# Substitutions in a minibinder against a Bacillota spermine/spermidine acetyltransferase

The target was a spermine/spermidine acetyltransferase from Bacillota, an enzyme that acetylates polyamines.

Target sequence: MNIRIESITEKNENEVLQLETAEGQEGFVESVEECLAEARVWRQWKPVAIYDDTQMVGFAMYGYLFGRVWFDRLLIDQRFQGRGYGRKAVEALLLRIHKEYPQQSQIYLSVVEGNDQAAKLYQDFGFAFNGERDTKGEHVMVKMNCS

Starting 94-residue binder: MKAYKLVKRILKRFLRKIGFIGLGEIAEALEKFLDRIEKEVKGLSEEEVKEIFAEYLEKMIEKIKENPDDEDLSDEIREEMLEFFKNYKEEILR

The two are predicted to dock like this:
């Protein structure tokens, strides 16, 4: 497994749009298409593709907005779930975020209440709940932006 | 109504991020707009919907500019907000 993170360009955009989410729970999670449309308007967002060597396996988006670095979206294509790609992707993204935003001391994300699996994953990477909630009611987690 | 739903979702995500920095008047105005807009655009054409959103975004730009302000907005945050609303207005009118 050789995880690489690449910016989305005209070369890979059509492929990233074909990534498949888990079926059946989307009114609350932005699609890849919606994320890309948002990034065209809100240019602080950095949408990226996740590869294992030459195989695209996922999508993520992060950015520095209003004084905070946000790790906003992580999607592993349904075909590649359950193989450890999620953990390896988080590891690679945190390194990329640190390189891109070395002056920012903290990285933020939010987790839906009751999603203990996601919370446990992020805790393994040093995220902790900080007591804040976003306007949707999701819990905010924060980690030090360090290597 | 596809354009309307995308615009609403992007503005809701913007609202979620600004809520952490305590932008009272601007966040309140955006939230009120989001609460009522679905009824106001029902039955309208795509072009009419785009015009409603573009007009609203222009009002937000003017509100930010007229508040040279003060405690709620640092210069950096104010410029980031202006850039967001300007880019979004341009995208809607494209």
């Amino acid at each position: 497994m050789n995880i690489r993170i690449e910016s989305i360009t005209e070369k890979n955009e059509n492929e990233v749009l074909q990534l498949e989410t888990a079926e059946g729970q989307e009114g609350f999670v932005e699609s890849v298409e919606e994320c890309l449309a948002e990034a065209r308007v809100w240019r602080q967002w950095k949408p990226v593709a996740i590869y294992d060597d030459t195989q695209m396996v996922g999508f993520a988006m992060y950015g520095y907005l209003f004084g905070r670095v946000w790790f906003d979206r992580l999607l592993i294509d349904q075909r590649f779930q359950g193989r450890g790609y999620g953990r390896k992707a988080v590891e690679a993204l945190l390194l990329r975020i640190h390189k891109e935003y070395p002056q920012q001391s903290q990285i933020y994300l939010s987790v839906v209440e009751g999603n203990d699996q996601a919370a446990k994953l992020y805790q393994d990477f040093g995220f902790a709940f900080n007591g804040e909630r976003d306007t949707k009611g999701e819990h905010v987690m924060v980690k030090m932006n360090c290597s | 109504m596809k354009a309307y739903k995308l615009v609403k979702r992007i503005l809701k995500r913007f609202l979620r991020k600004i809520g952490f920095i305590g932008l009272g008047e601007i966040a309140e105005a955006l939230e009120k707009f989001l609460d009522r807009i679905e009824k106001e655009v029902k039955g309208l054409s795509e072009e009419e919907v785009k015009e409603i959103f573009a007009e609203y975004l222009e009002k937000m730009i003017e509100k930010i500019k007229e508040n040279p302000d003060d405690e709620d907005l640092s210069d950096e945050i104010r410029e980031e907000m202006l850039e967001f609303f300007k880019n979004y207005k341009e995208e809607i009118l494209r």

The site on the target comprised an acidic stretch from Glu30 to Glu38, a largely hydrophobic surface formed by Val41, Trp42, Trp45, Phe66 and Trp70 near Asp72, and a charged loop from Glu132 to Glu138. The binder faced it with helices 1 and 4.

All structures and outcomes below came from computational prediction, and none was measured in a laboratory. Each trial was built on and compared with the current lead, initially the starting design.

## Trial 1: K5R

Lys5, in binder helix 1, had no stable contact with the target. Replacing it with arginine left computed binding essentially unchanged, and the substitution was not kept. Arg5 also found no lasting partner, as might be expected of a conservative exchange outside the interface.

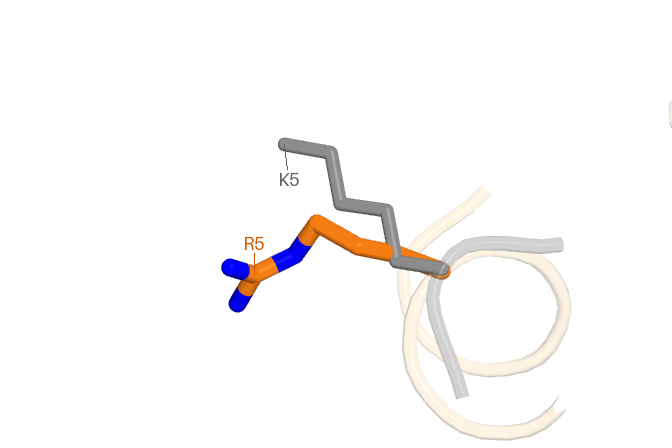
The K5R substitution, with the old side chain gray and the new one orange; target residues, blue in the close-ups, are too distant to be drawn here. In every panel, a dashed line is a polar contact in that particular model; only those that persist from model to model count as bonds in the text.

## Trial 2: I21W/F84L

Binder Ile21 in helix 1 rested on target Phe66, and Phe84 in helix 4 lay against Val41 and Trp42. Together, the substitutions were predicted to diminish binding and were dropped. Trp21 extended to target Arg68 and Trp70, while Leu84 traded Val41 for Phe66, and binder Ile18 lost Phe66. The changed side-chain sizes may have disturbed the hydrophobic fit, although neither substitution was tested alone.

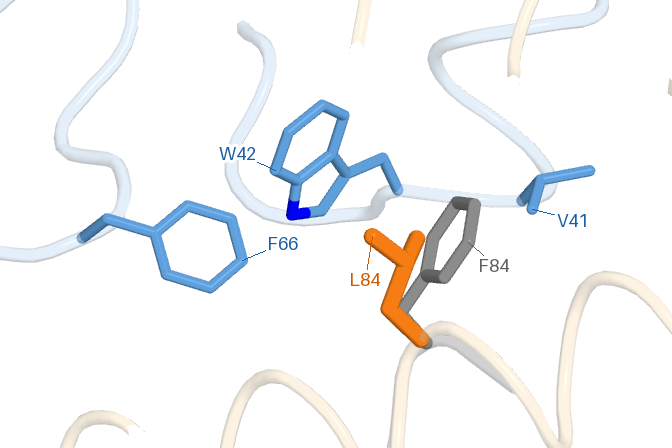
F84L beside target Val41, Trp42 and Phe66.

## Trial 3: E80L

Glu80, in binder helix 4, touched target Gln44, Leu65 and Phe66 and hydrogen-bonded to the Phe66 backbone. The leucine variant was less likely to bind, by the model, and was set aside. Leu80 retained only the packing against Phe66. Its side chain cannot form hydrogen bonds, so it probably removed a polar anchor at the edge of the hydrophobic surface.

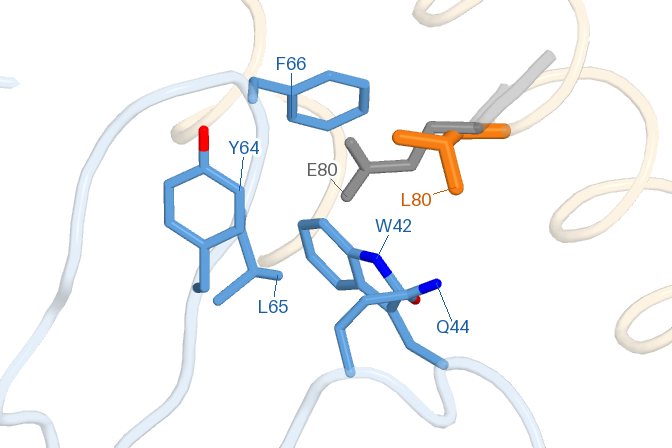
E80L with target Trp42, Gln44, Tyr64, Leu65 and Phe66.

## Trial 4: I10V/F20I

In binder helix 1, Ile10 contacted target Glu38, and Phe20 lay among Trp70, Glu132, Arg133, Asp134 and Val140. Expected affinity stayed about the same with this pair, so the current lead remained. Val10 kept Glu38 and added Val41, whereas Ile20 held only Trp70, Asp134 and Val140. Either both smaller hydrophobic residues were tolerated, or a gain at one position offset a loss at the other.

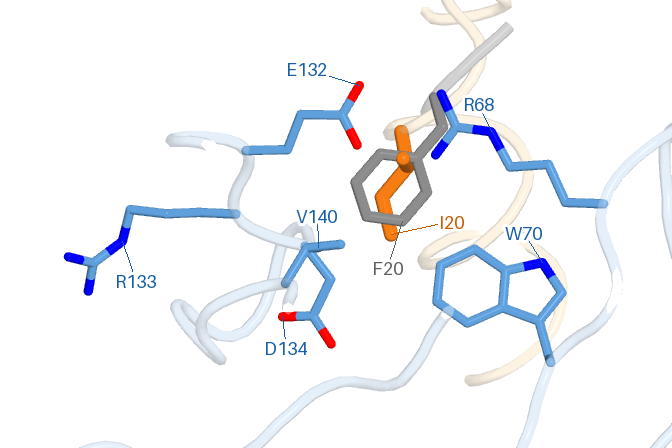
F20I among target Arg68, Trp70, Glu132, Arg133, Asp134 and Val140.

## Trial 5: K17N

Binder Lys17 ran from helix 1 past target Trp42, Trp45, Phe66 and Trp70 and formed a salt bridge with Asp72. With asparagine there, computed binding went down, and lysine was retained. The variant could not be placed reliably on the target, leaving its contacts unknown. Lysine can lay its hydrocarbon chain against aromatic rings while delivering a positive charge, and the short, neutral asparagine presumably could not fill either role.

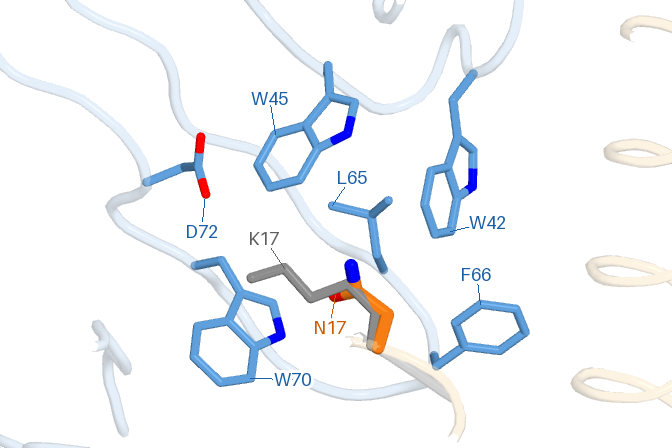
K17N with target Trp42, Trp45, Leu65, Phe66, Trp70 and Asp72.

## Trial 6: R13H

Arg13, in binder helix 1, made salt bridges with target Glu30, Glu38 and Asp72. Histidine was predicted to have little effect on binding and was not adopted. His13 hydrogen-bonded to Glu38 and Asp72 and touched Trp45. These interactions apparently compensated for the salt bridges, suggesting that a well-placed hydrogen-bond donor could serve in this acidic pocket.

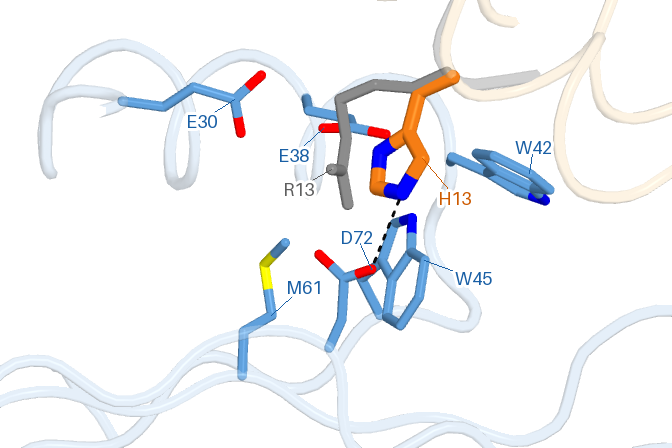
R13H with target Glu30, Glu38, Trp42, Trp45, Met61 and Asp72.

## Trial 7: R9Y

One helical turn earlier, binder Arg9 lay against target Glu34 and formed a salt bridge with it. Tyrosine was predicted to boost binding, and this variant became the current lead. Tyr9 lay across Glu30 and Glu34 and hydrogen-bonded to Glu38. Nearby, binder Ile10 gained target Val41, while Arg13 let go of Glu30. Covering the glutamates' hydrocarbon portions and making a directed hydrogen bond may have been worth more than the original ion pair.

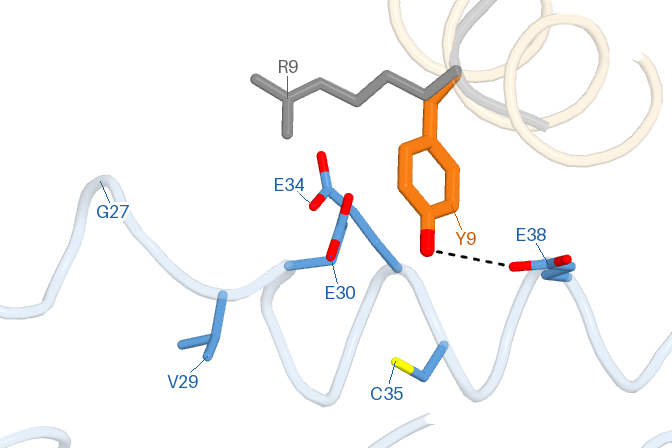
R9Y with target Gly27, Val29, Glu30, Glu34, Cys35 and Glu38.

## Trial 8: Y9R/I10R

Binder Tyr9 contacted target Glu30, Glu34 and Glu38, and its neighbor Ile10 sat against Glu38 and Val41. Arginine at both positions was expected to reduce affinity sharply, and the pair was discarded. Arg9 recovered the Glu34 salt bridge but gave up the tyrosine's other contacts. Arg10 shifted to target Ala37, hydrogen-bonding to its backbone, and came close to the positively charged Arg40. Undoing R9Y probably explained part of the decline, with repulsion and lost packing at position 10 plausibly adding to it.

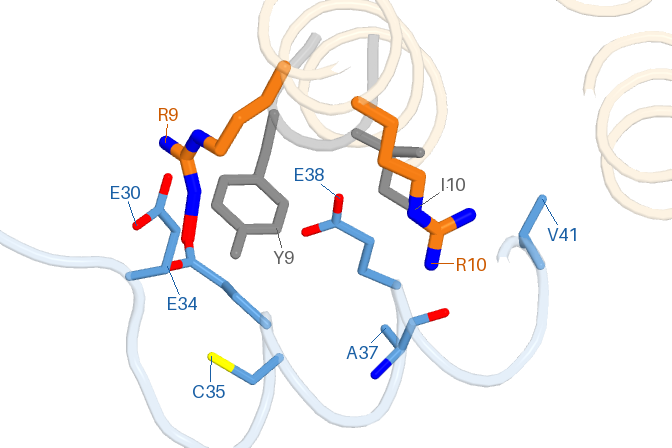
Y9R/I10R with target Glu30, Glu34, Cys35, Ala37, Glu38 and Val41.

## Trial 9: F20V

In the current lead, binder Phe20 touched target Arg68, Trp70, Val140 and the loop from Glu132 to Asp134. Computed binding went down with valine, so phenylalanine stayed. Val20 no longer reached Arg68 or Arg133, and binder Tyr9 lost its hydrogen bond to Glu38. Valine may have been too small for this pocket. The slightly larger isoleucine had been tolerated, though only alongside I10V and in the starting design.

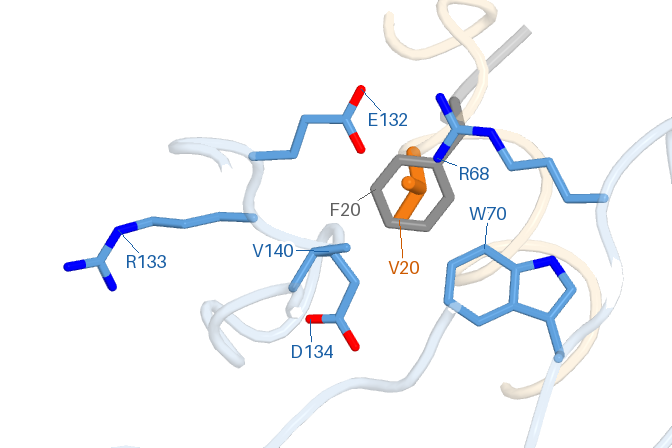
F20V among target Arg68, Trp70, Glu132, Arg133, Asp134 and Val140.

## Trial 10: R13Y

Binder Arg13 now formed salt bridges with target Glu38 and Asp72, close to the like-charged Arg73. By the model, tyrosine made the design much less likely to bind, and it was not kept. Tyr13 hydrogen-bonded to Glu30 and touched Glu38 and Arg73, but made no polar bond to Glu38 or Asp72. Since arginine and histidine had each bonded to both, losing those links was a likelier cause than losing the charge alone.

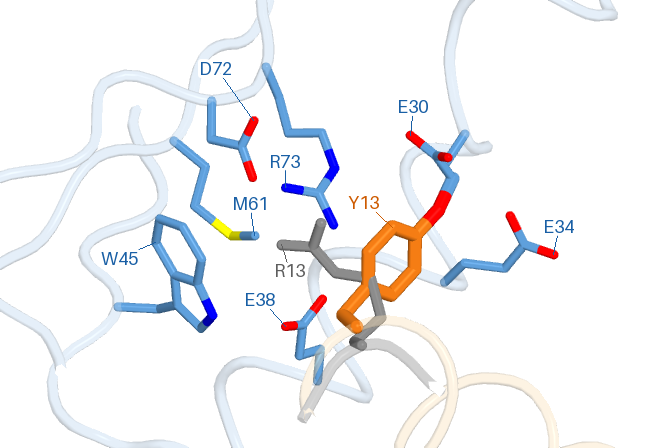
R13Y with target Glu30, Glu34, Glu38, Trp45, Met61, Asp72 and Arg73.

## Trial 11: Y9N/E80N

Binder Tyr9 covered target Glu30 and Glu34 and hydrogen-bonded to Glu38, while Glu80 touched Leu65 and bonded to the Phe66 backbone. Asparagine at both positions was predicted to diminish binding greatly, and the current lead stood. No dependable binding arrangement emerged. The shorter side chains may have fallen short of their partners on both helices, but their separate effects could not be determined.

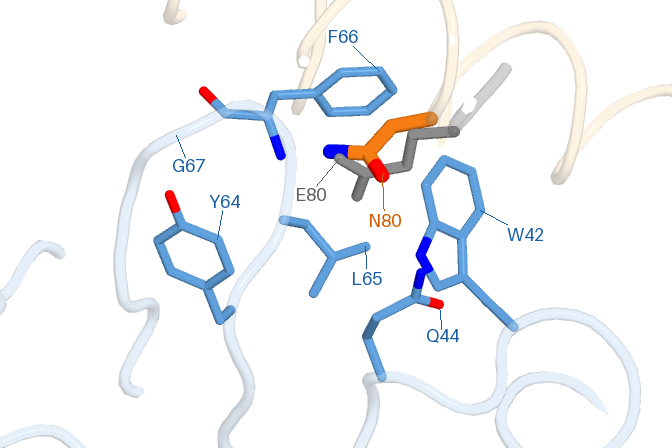
E80N with target Trp42, Gln44, Tyr64, Leu65, Phe66 and Gly67.

## Trial 12: R13I

This trial placed isoleucine at binder position 13, where arginine paired with target Glu38 and Asp72. Computed binding went down steeply, and arginine was retained. The modelled complex was too uncertain to assign contacts. The isoleucine side chain offers neither charge nor a hydrogen-bond donor, so it probably left the acidic pocket unsatisfied.

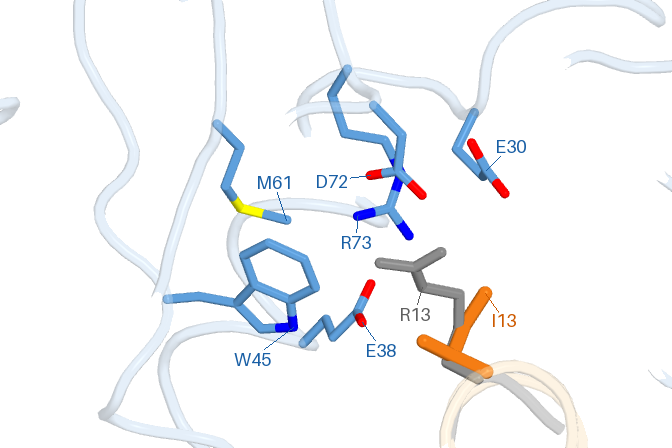
R13I with target Glu30, Glu38, Trp45, Met61, Asp72 and Arg73.

## Trial 13: F84Y

Phe84, in binder helix 4, rested on target Trp42 in the current lead. Adding a hydroxyl to its ring was expected to reduce affinity, and the substitution was dropped. Tyr84 also reached Leu65 and Phe66, but binder Phe14 and Lys17 lost Trp42, and Glu80 lost Leu65. The hydroxyl had no evident hydrogen-bond partner on the target and may have displaced neighboring side chains.

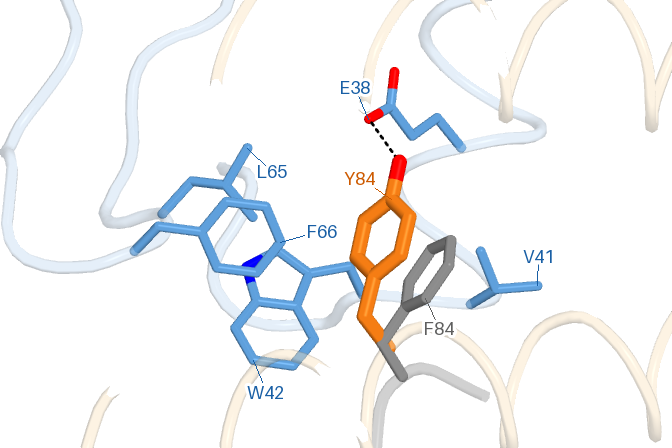
F84Y with target Glu38, Val41, Trp42, Leu65 and Phe66.

## Trial 14: F20K/N87V

Binder Phe20 occupied the pocket between target Trp70, Val140 and the charged loop, whereas Asn87 in helix 4 only grazed Val41 and Arg43. The doubly substituted design was less likely to bind, by the model, and was not carried forward. Lys20 made no persistent target contact despite the nearby acidic residues. Val87 settled against Val41 and Trp42, while binder Phe14 and Lys17 lost Trp42. Either the vacated pocket or the rearrangement around Trp42 could have contributed.

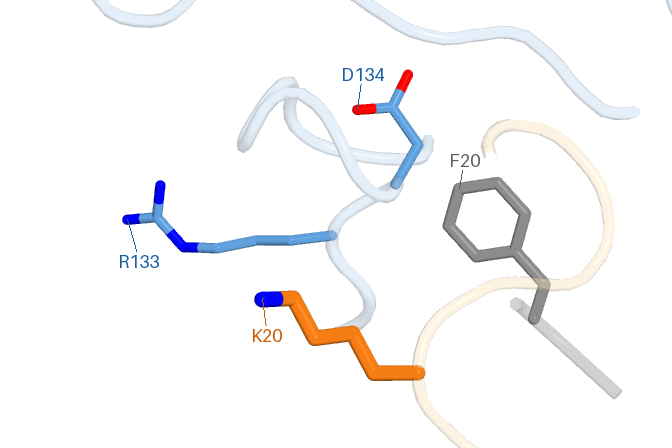
F20K near target Arg133 and Asp134, with the old binder superimposed on the new pose.

## Trial 15: I77D/E91I

In binder helix 4, Ile77 touched target Phe66 and Glu91 touched Val41. The pair was expected to enhance affinity, and this variant became the current lead. Asp77 and Ile91 kept the same partners. Elsewhere, binder Tyr9 gained a hydrogen bond to target Arg73, Phe84 regained Val41, and Asn87 packed against Arg43. Isoleucine may have suited the nonpolar Val41 better than glutamate did, but the contacts offered no clear rationale for aspartate, and neither substitution could be credited alone.

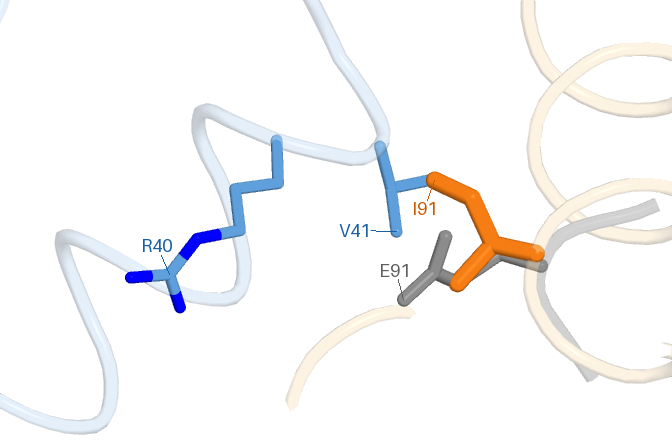
E91I beside target Arg40 and Val41.

## The resulting design

The best design carried R9Y/I77D/E91I. It was predicted to bind far better than the starting design, and its interface was modelled with confidence.

Final binder sequence: MKAYKLVKYILKRFLRKIGFIGLGEIAEALEKFLDRIEKEVKGLSEEEVKEIFAEYLEKMIEKIKENPDDEDLSDEDREEMLEFFKNYKEIILR

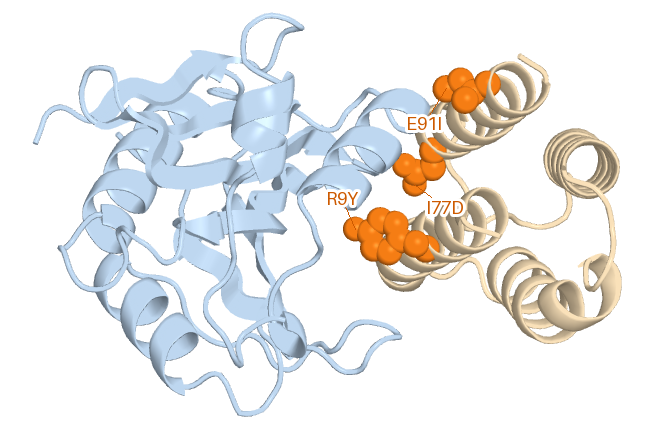
The whole final complex, with the target pale blue, the binder pale orange and the side chains that differ from the start as orange spheres.

## What the target wants from a binder

On binder helix 1, the predictions favored tyrosine at position 9, lying over target Glu30 and Glu34, next to a branched hydrophobic residue at 10. Position 13 called for a donor able to engage both Glu38 and Asp72, either arginine or histidine. Position 17 suited lysine, which passed the target's tryptophans to reach Asp72, and position 20 suited a sizable hydrophobic group such as phenylalanine.

On helix 4, they favored glutamate at 80 for its bond to the target's Phe66 backbone, phenylalanine at 84 against Trp42, and Asp77 with Ile91 as a pair. Binder Phe14, Ile18 and Met81 also lined Phe66 but were never varied.

The predictions argued against tyrosine or isoleucine at 13, asparagine at 17, valine at 20, leucine at 80 and tyrosine at 84. Arginine at 10 and lysine at 20 appeared only in unfavorable pairs, a sign that positive charge was useful on this acidic site only where it was well placed.